# An antibody Fv against the edge strands of CheW

The target was the chemotaxis protein CheW from Desemzia, or possibly one domain of it. Its site combined strand residues and neighboring loops, offering a hydrophobic patch, exposed backbone and arginine side chains.

Target sequence: MQIVMFTIKDNYYAIESKNVEEITQQLTWTPVPNAPKWVQGLINLRGEVLTLINFQQLLYPDGEEKDLCYNRSIILSTDKGKVALMVDNVEEVTQVEPSAIELADKNAQEKVAGVISIKEKLVSMLNLDALLPKSEGE

Starting Fv: VH: EVQLQESGAELMKPGASVKISCKATGYDKFFPHMEWIKQRPGHSLEWIGEIHLEFKTEYYNEKVKGKVTFTADASSNTAYMQLSSLTSEDSAVYYCAREDFNDTYWGQGTTLTVSS VL: DIELTQSPATLSVTPGDSVSLSCRASQSVGSNLHWYQQKSHESPRLLIKYANTLLSGIPSRFSGSGSGTDFTLSINSVETEDFGVYFCQQSTGQSSTFGGGTKLDIK

Backbone model:
Amino acid sequence: MQIVMFTIKDNYYAIESKNVEEITQQLTWTPVPNAPKWVQGLINLRGEVLTLINFQQLLYPDGEEKDLCYNRSIILSTDKGKVALMVDNVEEVTQVEPSAIELADKNAQEKVAGVISIKEKLVSMLNLDALLPKSEGE
Amino acid sequence: EVQLQESGAELMKPGASVKISCKATGYDKFFPHMEWIKQRPGHSLEWIGEIHLEFKTEYYNEKVKGKVTFTADASSNTAYMQLSSLTSEDSAVYYCAREDFNDTYWGQGTTLTVSS
Amino acid sequence: DIELTQSPATLSVTPGDSVSLSCRASQSVGSNLHWYQQKSHESPRLLIKYANTLLSGIPSRFSGSGSGTDFTLSINSVETEDFGVYFCQQSTGQSSTFGGGTKLDIK
């Protein structure tokens, strides 16, 4: 499968490329009063309003909230909707064998679906369902 | 790899309009923007703005508002920059630029001369 | 708008010297600061992206450092092909700005 690899601080992450709509620079956002800390704000992308996700706050809700790195946005699109991720560096797009992914433990809650070694780097595969807005009742 | 080919040098009179083209070859769907940069002789680089090549959304430096219009032709993978009401201050080299995961690629530059 | 101030404007050196070029932003740009080299009659060439990430194919004598407002491009043991003009660039909030440049001349 093809993945997009990126960094947040000194940690490597990946997402399947099929869900990446585009990569752009830092975008201007509007703060949302009383939103969870992992909601950095809202962006307007071509008339569509997207949640800008602070992934560090999503993973570590009790952690330090300052000095957030934001160099690029990754626009994620699925059949459930669109969001934007705040990231540092976007490293590459590459092919990986699904069998090379060591799945996260069962309690994977699961912002991280699994781990893979790429070019001697330990890369966390993001669980896209954990990042997207919940489906409105079906 | 992205490769960018700009249109050739232009000699224009004040008050005229000119349209500069930039054709991209090679592909990276994750980086869909074409940027435009101006460089006057002996001066620094000046970002003019960008256009999304598929959706054609335009973003301009406020300093060039009303001077510059971006367009694109998705079928030919070509971006255009039109400058209007030319003055001697528009004499410059104009670059297009586009990135991928590895690098930022620049056109060869289009020299525009506006003679008084 | 964010202004980038480069210093010095001109730096004259002998091949083999080590140099540091400064770029200062009028407000914090985090790590959104990039370095370009431009030789006479050529298009700019990206050397370093996001303050300190050296592009593939750029010699290891080039390095970048800094964050926020103060950034440095270092060239360890300048070679004759390094002479030219160096620009810093920032890209935040759908805007982009270049510094005024530092000309690296042979002494």

Residues are numbered sequentially along each chain, not by an antibody scheme. Binder residues are marked VH or VL; all others belong to the target. Every structure and outcome here was computed, and none was tested by experiment.

Initially, VH Phe30 and VH Phe101 flanked Ile23, VH CDR2 lay against Arg46, VH Glu99 and VL Tyr50 met Arg72, and VL CDR3 ran along Gln26. Each candidate was built from, and compared with, the best design so far, called the reference.

## The rim around Asn71 and Arg46

The first candidate, VL p.Asn32Ile with VL p.Lys49Met, came out far behind in the prediction. VL Asn32 had hydrogen-bonded to the Tyr70 backbone, which an isoleucine side chain cannot do, while the framework residue VL Lys49 had no stable contact. The candidate could not be placed reliably on the target, leaving the cause uncertain.

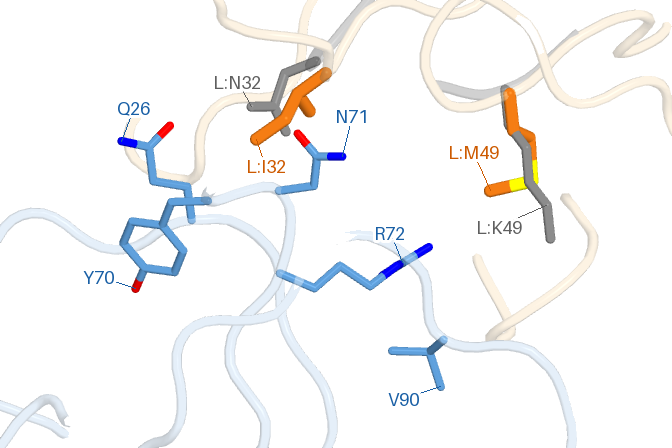
VL p.Asn32Ile and VL p.Lys49Met laid onto the earlier pose near Tyr70 and Asn71, with old side chains gray, new ones orange and target residues blue. Only one of the repeated predictions is pictured each time, with dashes for its possible hydrogen bonds; a bond that most other predictions lack is treated as absent in the text.

VH p.Phe55Asp with VL p.Ser31Thr came out ahead in the prediction. VL Thr31 hydrogen-bonded to Asn71, which serine had only grazed, and rested against Cys69. VH Asp55 gave up most of the phenylalanine's contact with Arg46, though its charge suited that neighbor. Either edit could have helped, and both entered the new reference.

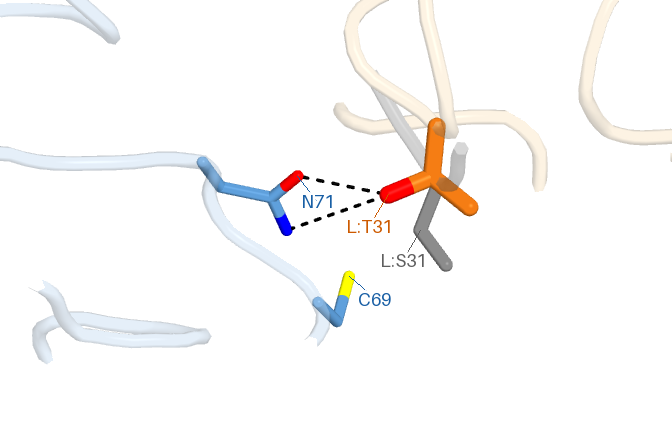
VL p.Ser31Thr beside Cys69 and Asn71.

## The hydrophobic patch and Arg72

Combining VH p.Phe30Leu with VL p.Gly93Glu put the design far behind in the prediction. VH Leu30 retained Val20 and the backbone bond to Ile23 but no longer reached Val4, Ser17 or Val93. VL Glu93 lost glycine's backbone hydrogen bonds to Gln25 and Gln26. Both the thinner packing and the broken pairing probably mattered.

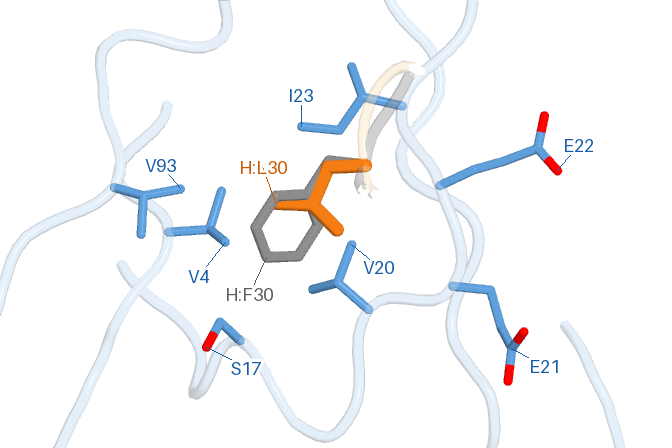
VH p.Phe30Leu among Val4, Val20, Ile23 and Val93.

VH p.Phe31Tyr with VH p.Glu99Asp also fell far behind. VH Asp99 preserved the salt bridge to Arg72, but the more polar ring at VH 31 moved from Ile23 to Thr24. VH Phe30 and VH Phe101 both left Val4, suggesting a loosened hydrophobic cluster.

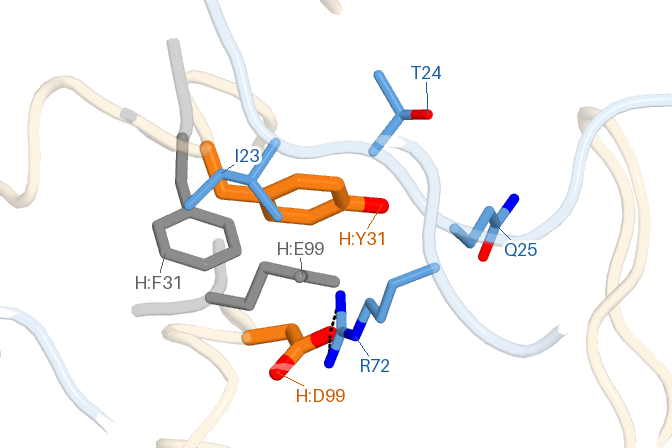
VH p.Phe31Tyr and VH p.Glu99Asp near Ile23, Thr24 and Arg72.

The prediction placed VH p.Asp55Leu with VH p.Phe101Pro far behind the reference. VH Leu55 restored packing against Arg46, but VH Pro101 reached only Val90, Glu92 and Val93, giving up Val4 and Ile23. Backbone bonds from VL CDR3 to Gln25 also disappeared. Proline's short reach and rigid backbone may have contributed, as may the lost charge at VH 55.

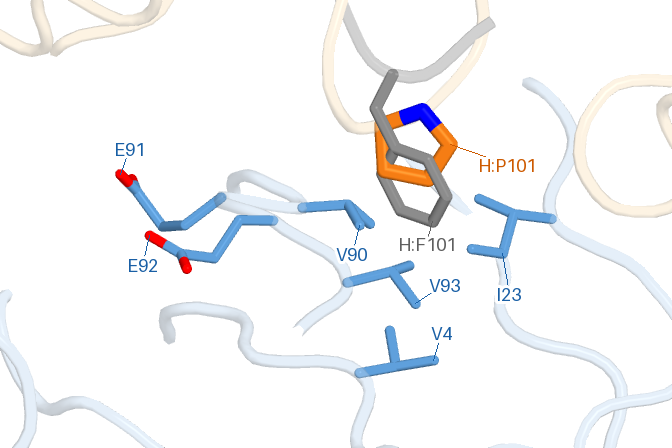
VH p.Phe101Pro facing Val4, Ile23, Val90 and Val93.

VH p.Glu99Asp with VL p.Tyr50Asp came out about level. This time the shorter VH Asp99 lost Arg72, while VL Asp50 formed a salt bridge to it in place of tyrosine's packing and hydrogen bond. One carboxylate apparently stood in for the other. The reference was retained.

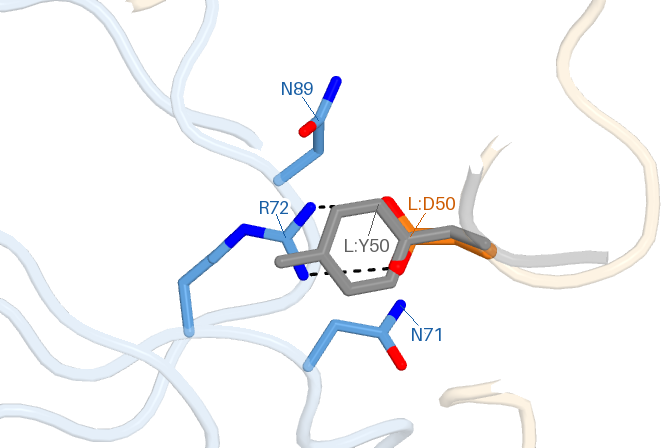
VL p.Tyr50Asp beside Asn71 and Arg72.

With VH p.Lys29Arg and VH p.Phe30Asn, the candidate came out behind. VH Arg29 bonded to the backbone of Ser17 and Val20, where lysine had merely brushed Glu21. The small, polar VH Asn30 held only Ile23, however, and VH Phe101 withdrew from Val4, Ile23 and Val90. The new hydrogen bonds seemingly could not repay the lost hydrophobic burial.

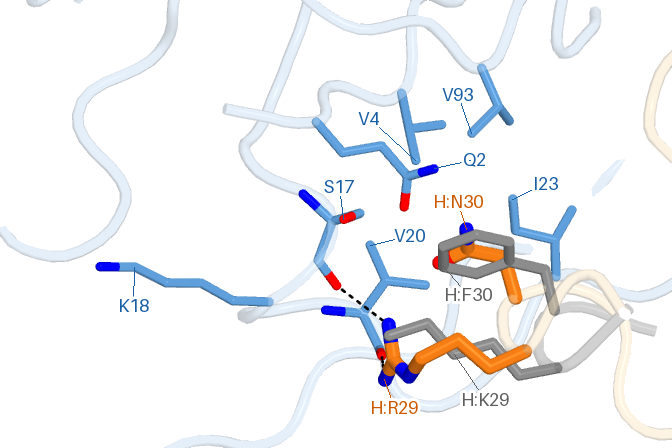
VH p.Lys29Arg and VH p.Phe30Asn near Ser17, Val20 and Ile23.

## The VL loops and their VH neighbors

VL p.Asn32Arg with VL p.Ser91Gly left the prediction roughly unchanged and was not adopted. VL Arg32 kept the bond to the Tyr70 backbone and added packing against Asn71, but lost asparagine's hydrogen bond to Gln26. VL Gly91 gave up serine's contact with Gln25. A longer hydrogen-bond donor thus seemed acceptable at VL 32.

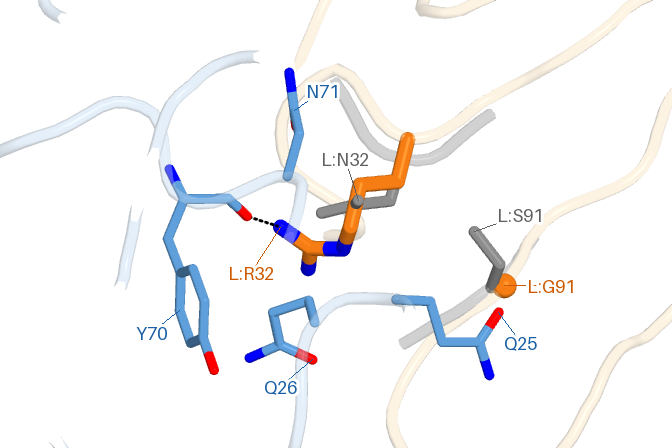
VL p.Asn32Arg and VL p.Ser91Gly near Gln25, Gln26, Tyr70 and Asn71.

VH p.Phe101Ile paired with VL p.Ser95Pro trailed by a large margin. VH Ile101 stayed on Val90, Glu92 and Val93 but fell short of Val4 and Ile23. VL Pro95, which has no amide hydrogen, lost serine's backbone bond to Gln25, and VL Gly93 lost its bond there too. Proline may have distorted the loop, although the edits were not separated.

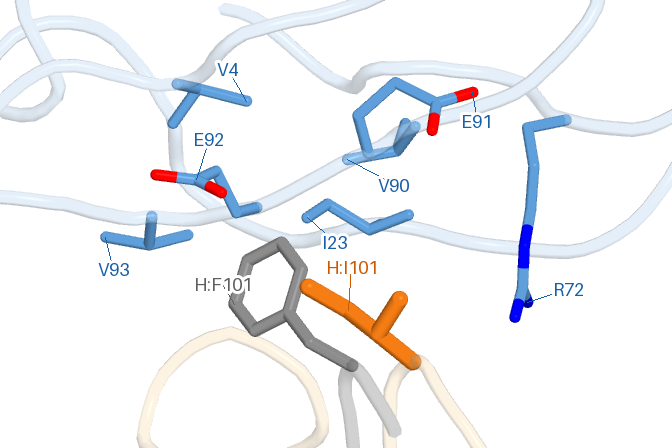
VH p.Phe101Ile facing Val4, Ile23, Val90 and Val93.

The candidate carrying VL p.Tyr50Leu and VL p.Thr92Val came out behind. VL Leu50 lay against Asn71 and Asn89 and abandoned Arg72, while VL Val92 met Gln26 as threonine had. Unlike the earlier aspartate, leucine offered the arginine no polar partner, a plausible source of the decline.

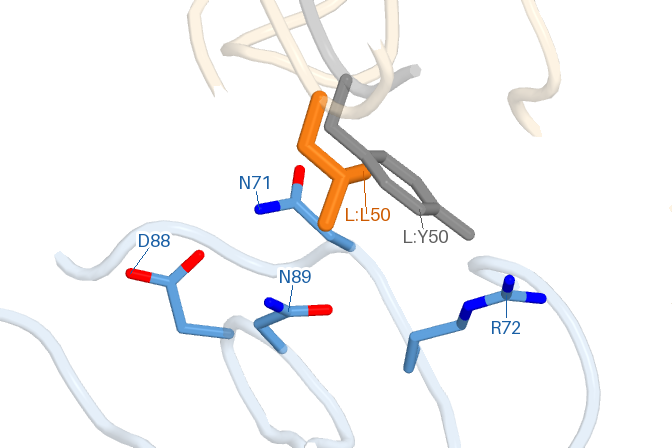
VL p.Tyr50Leu near Asn71, Arg72 and Asn89.

VH p.Thr57Val with VL p.Thr92Phe likewise ended behind the reference. The new side chains still touched Arg46 and Gln26, respectively, but VL Ser95 lost its backbone bond to Gln25. Each edit removed a hydroxyl beside a polar residue; beyond that, the contacts explained little.

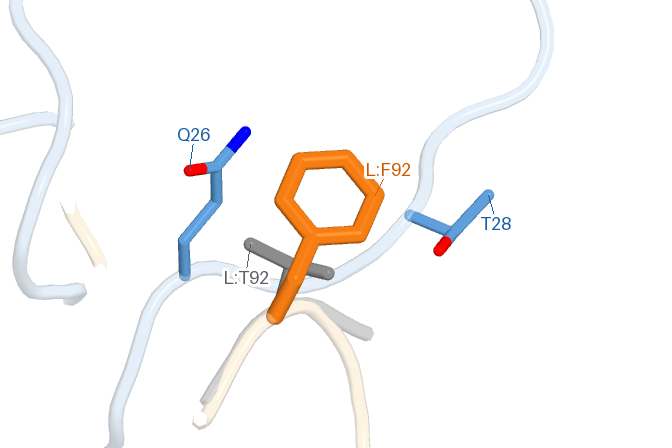
VL p.Thr92Phe beside Gln26 and Thr28.

Pairing VH p.Phe30Leu with VL p.Asn32Gln left the design behind in the prediction. Leucine again missed Val4, Ser17 and Val93. VL Gln32 kept the Tyr70 bond and exchanged a hydrogen bond to Gln26 for one to Asn71, while VL Thr31 lost its own. New bonds elsewhere, to Glu22 and Arg72, apparently did not offset the missing ring.

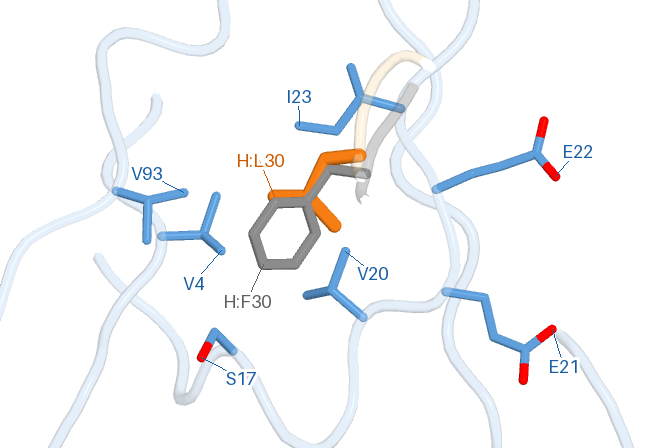
VH p.Phe30Leu near Val4, Ser17, Ile23 and Val93.

VH p.Phe30Leu with VL p.Gly93Gln came out far behind. Leucine covered the same reduced patch, and VL Gln93 touched Leu27 but surrendered the backbone bonds to Gln25 and Gln26. Candidates with VH Leu30 had fared worst when this pairing also broke, suggesting that it mattered in its own right.

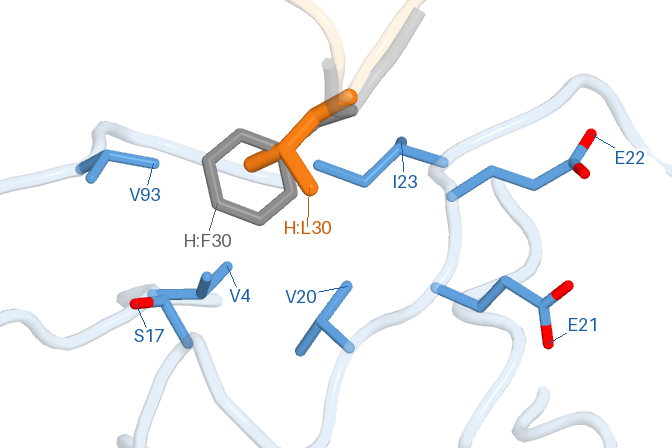
VH p.Phe30Leu facing Val4, Val20, Ile23 and Val93.

## The Gln26 edge and VH CDR3

VL p.Thr92Ser with VL p.Gly93Tyr moved ahead in the prediction. VL Tyr93 lost glycine's bond to Gln25 but, unlike glutamate or glutamine, preserved the backbone pairing with Gln26, and it packed against Leu27 and Leu45. VL Ser92 stayed on Gln26, and VL Ser91 now hydrogen-bonded to Gln25. The added hydrophobic contact was a likely benefit, though serine may have helped accommodate it. This candidate became the reference.

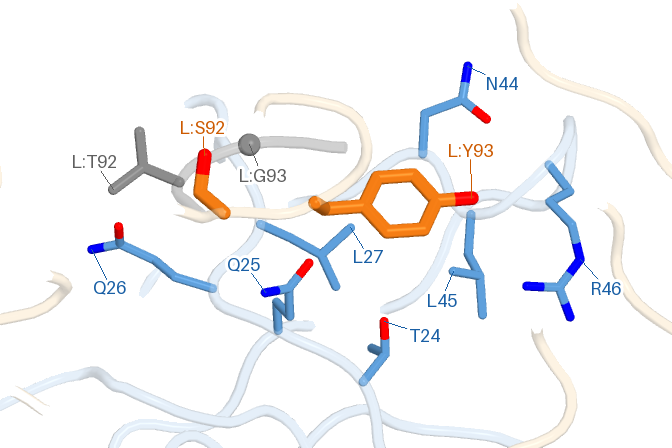
VL p.Gly93Tyr and VL p.Thr92Ser near Gln26, Leu27 and Leu45.

VH p.Asp100Glu with VH p.Phe101Ile came out about even with that reference and was not kept. Isoleucine again lost Val4 and Ile23, but both edited residues made backbone hydrogen bonds to Arg72, where VH Asp100 had lacked any stable contact. These bonds may have compensated, so the ring at VH 101 did not appear indispensable.

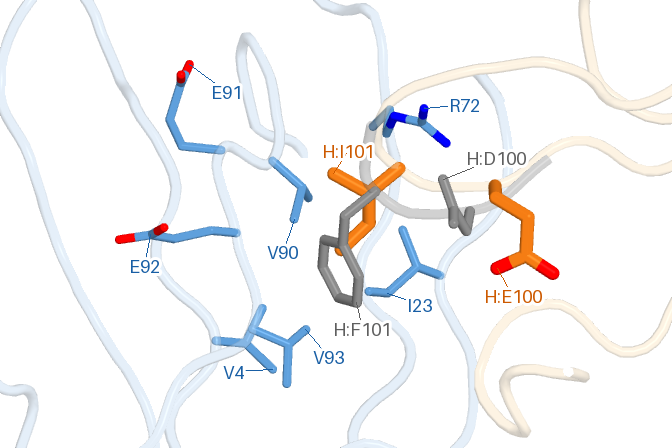
VH p.Asp100Glu and VH p.Phe101Ile near Arg72, Val90 and Val93.

## The assembled interface

The best design carried VH p.Phe55Asp, VL p.Ser31Thr, VL p.Thr92Ser and VL p.Gly93Tyr. It came out ahead of the start, with a confidently predicted interface in which VH Asp55 formed a salt bridge to Arg46.

Final Fv: VH: EVQLQESGAELMKPGASVKISCKATGYDKFFPHMEWIKQRPGHSLEWIGEIHLEDKTEYYNEKVKGKVTFTADASSNTAYMQLSSLTSEDSAVYYCAREDFNDTYWGQGTTLTVSS VL: DIELTQSPATLSVTPGDSVSLSCRASQSVGTNLHWYQQKSHESPRLLIKYANTLLSGIPSRFSGSGSGTDFTLSINSVETEDFGVYFCQQSSYQSSTFGGGTKLDIK

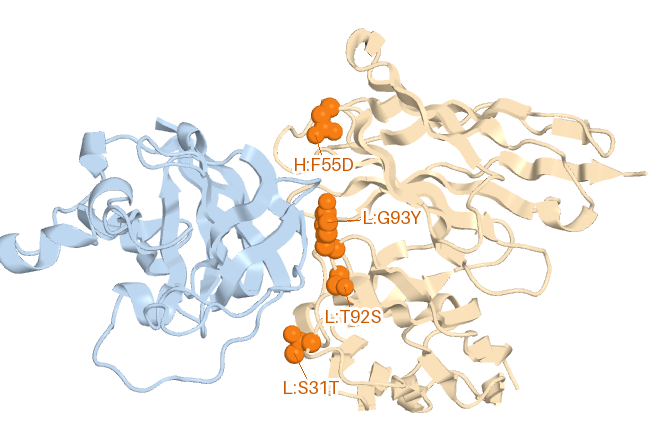
The final complex, with the target pale blue, the binder pale orange and side chains that differ from the start as orange spheres.

Because edits came in pairs, the preferences of individual positions remained inferences. The predictions favored phenylalanines at VH 30, 31 and 101 over the patch around Val4, Ile23 and Val93, with isoleucine tolerable at VH 101 when Arg72 gained other bonds. They also favored backbone pairing with Ile23 and Gln26, and a tyrosine at VL 93 reaching Leu27 and Leu45.

Around that core, the preferred side chains were polar: aspartate at VH 55 for Arg46, a carboxylate at VH 99 or VL 50 for Arg72, donors at VL 31 and 32 for Asn71 and Tyr70, and small hydroxyl-bearing residues at VH 57 and VL 92. The predictions argued against smaller side chains at VH 30, proline at VH 101 or VL 95, hydrophobic replacements on the polar rim, and edits that broke the backbone pairing with Gln26.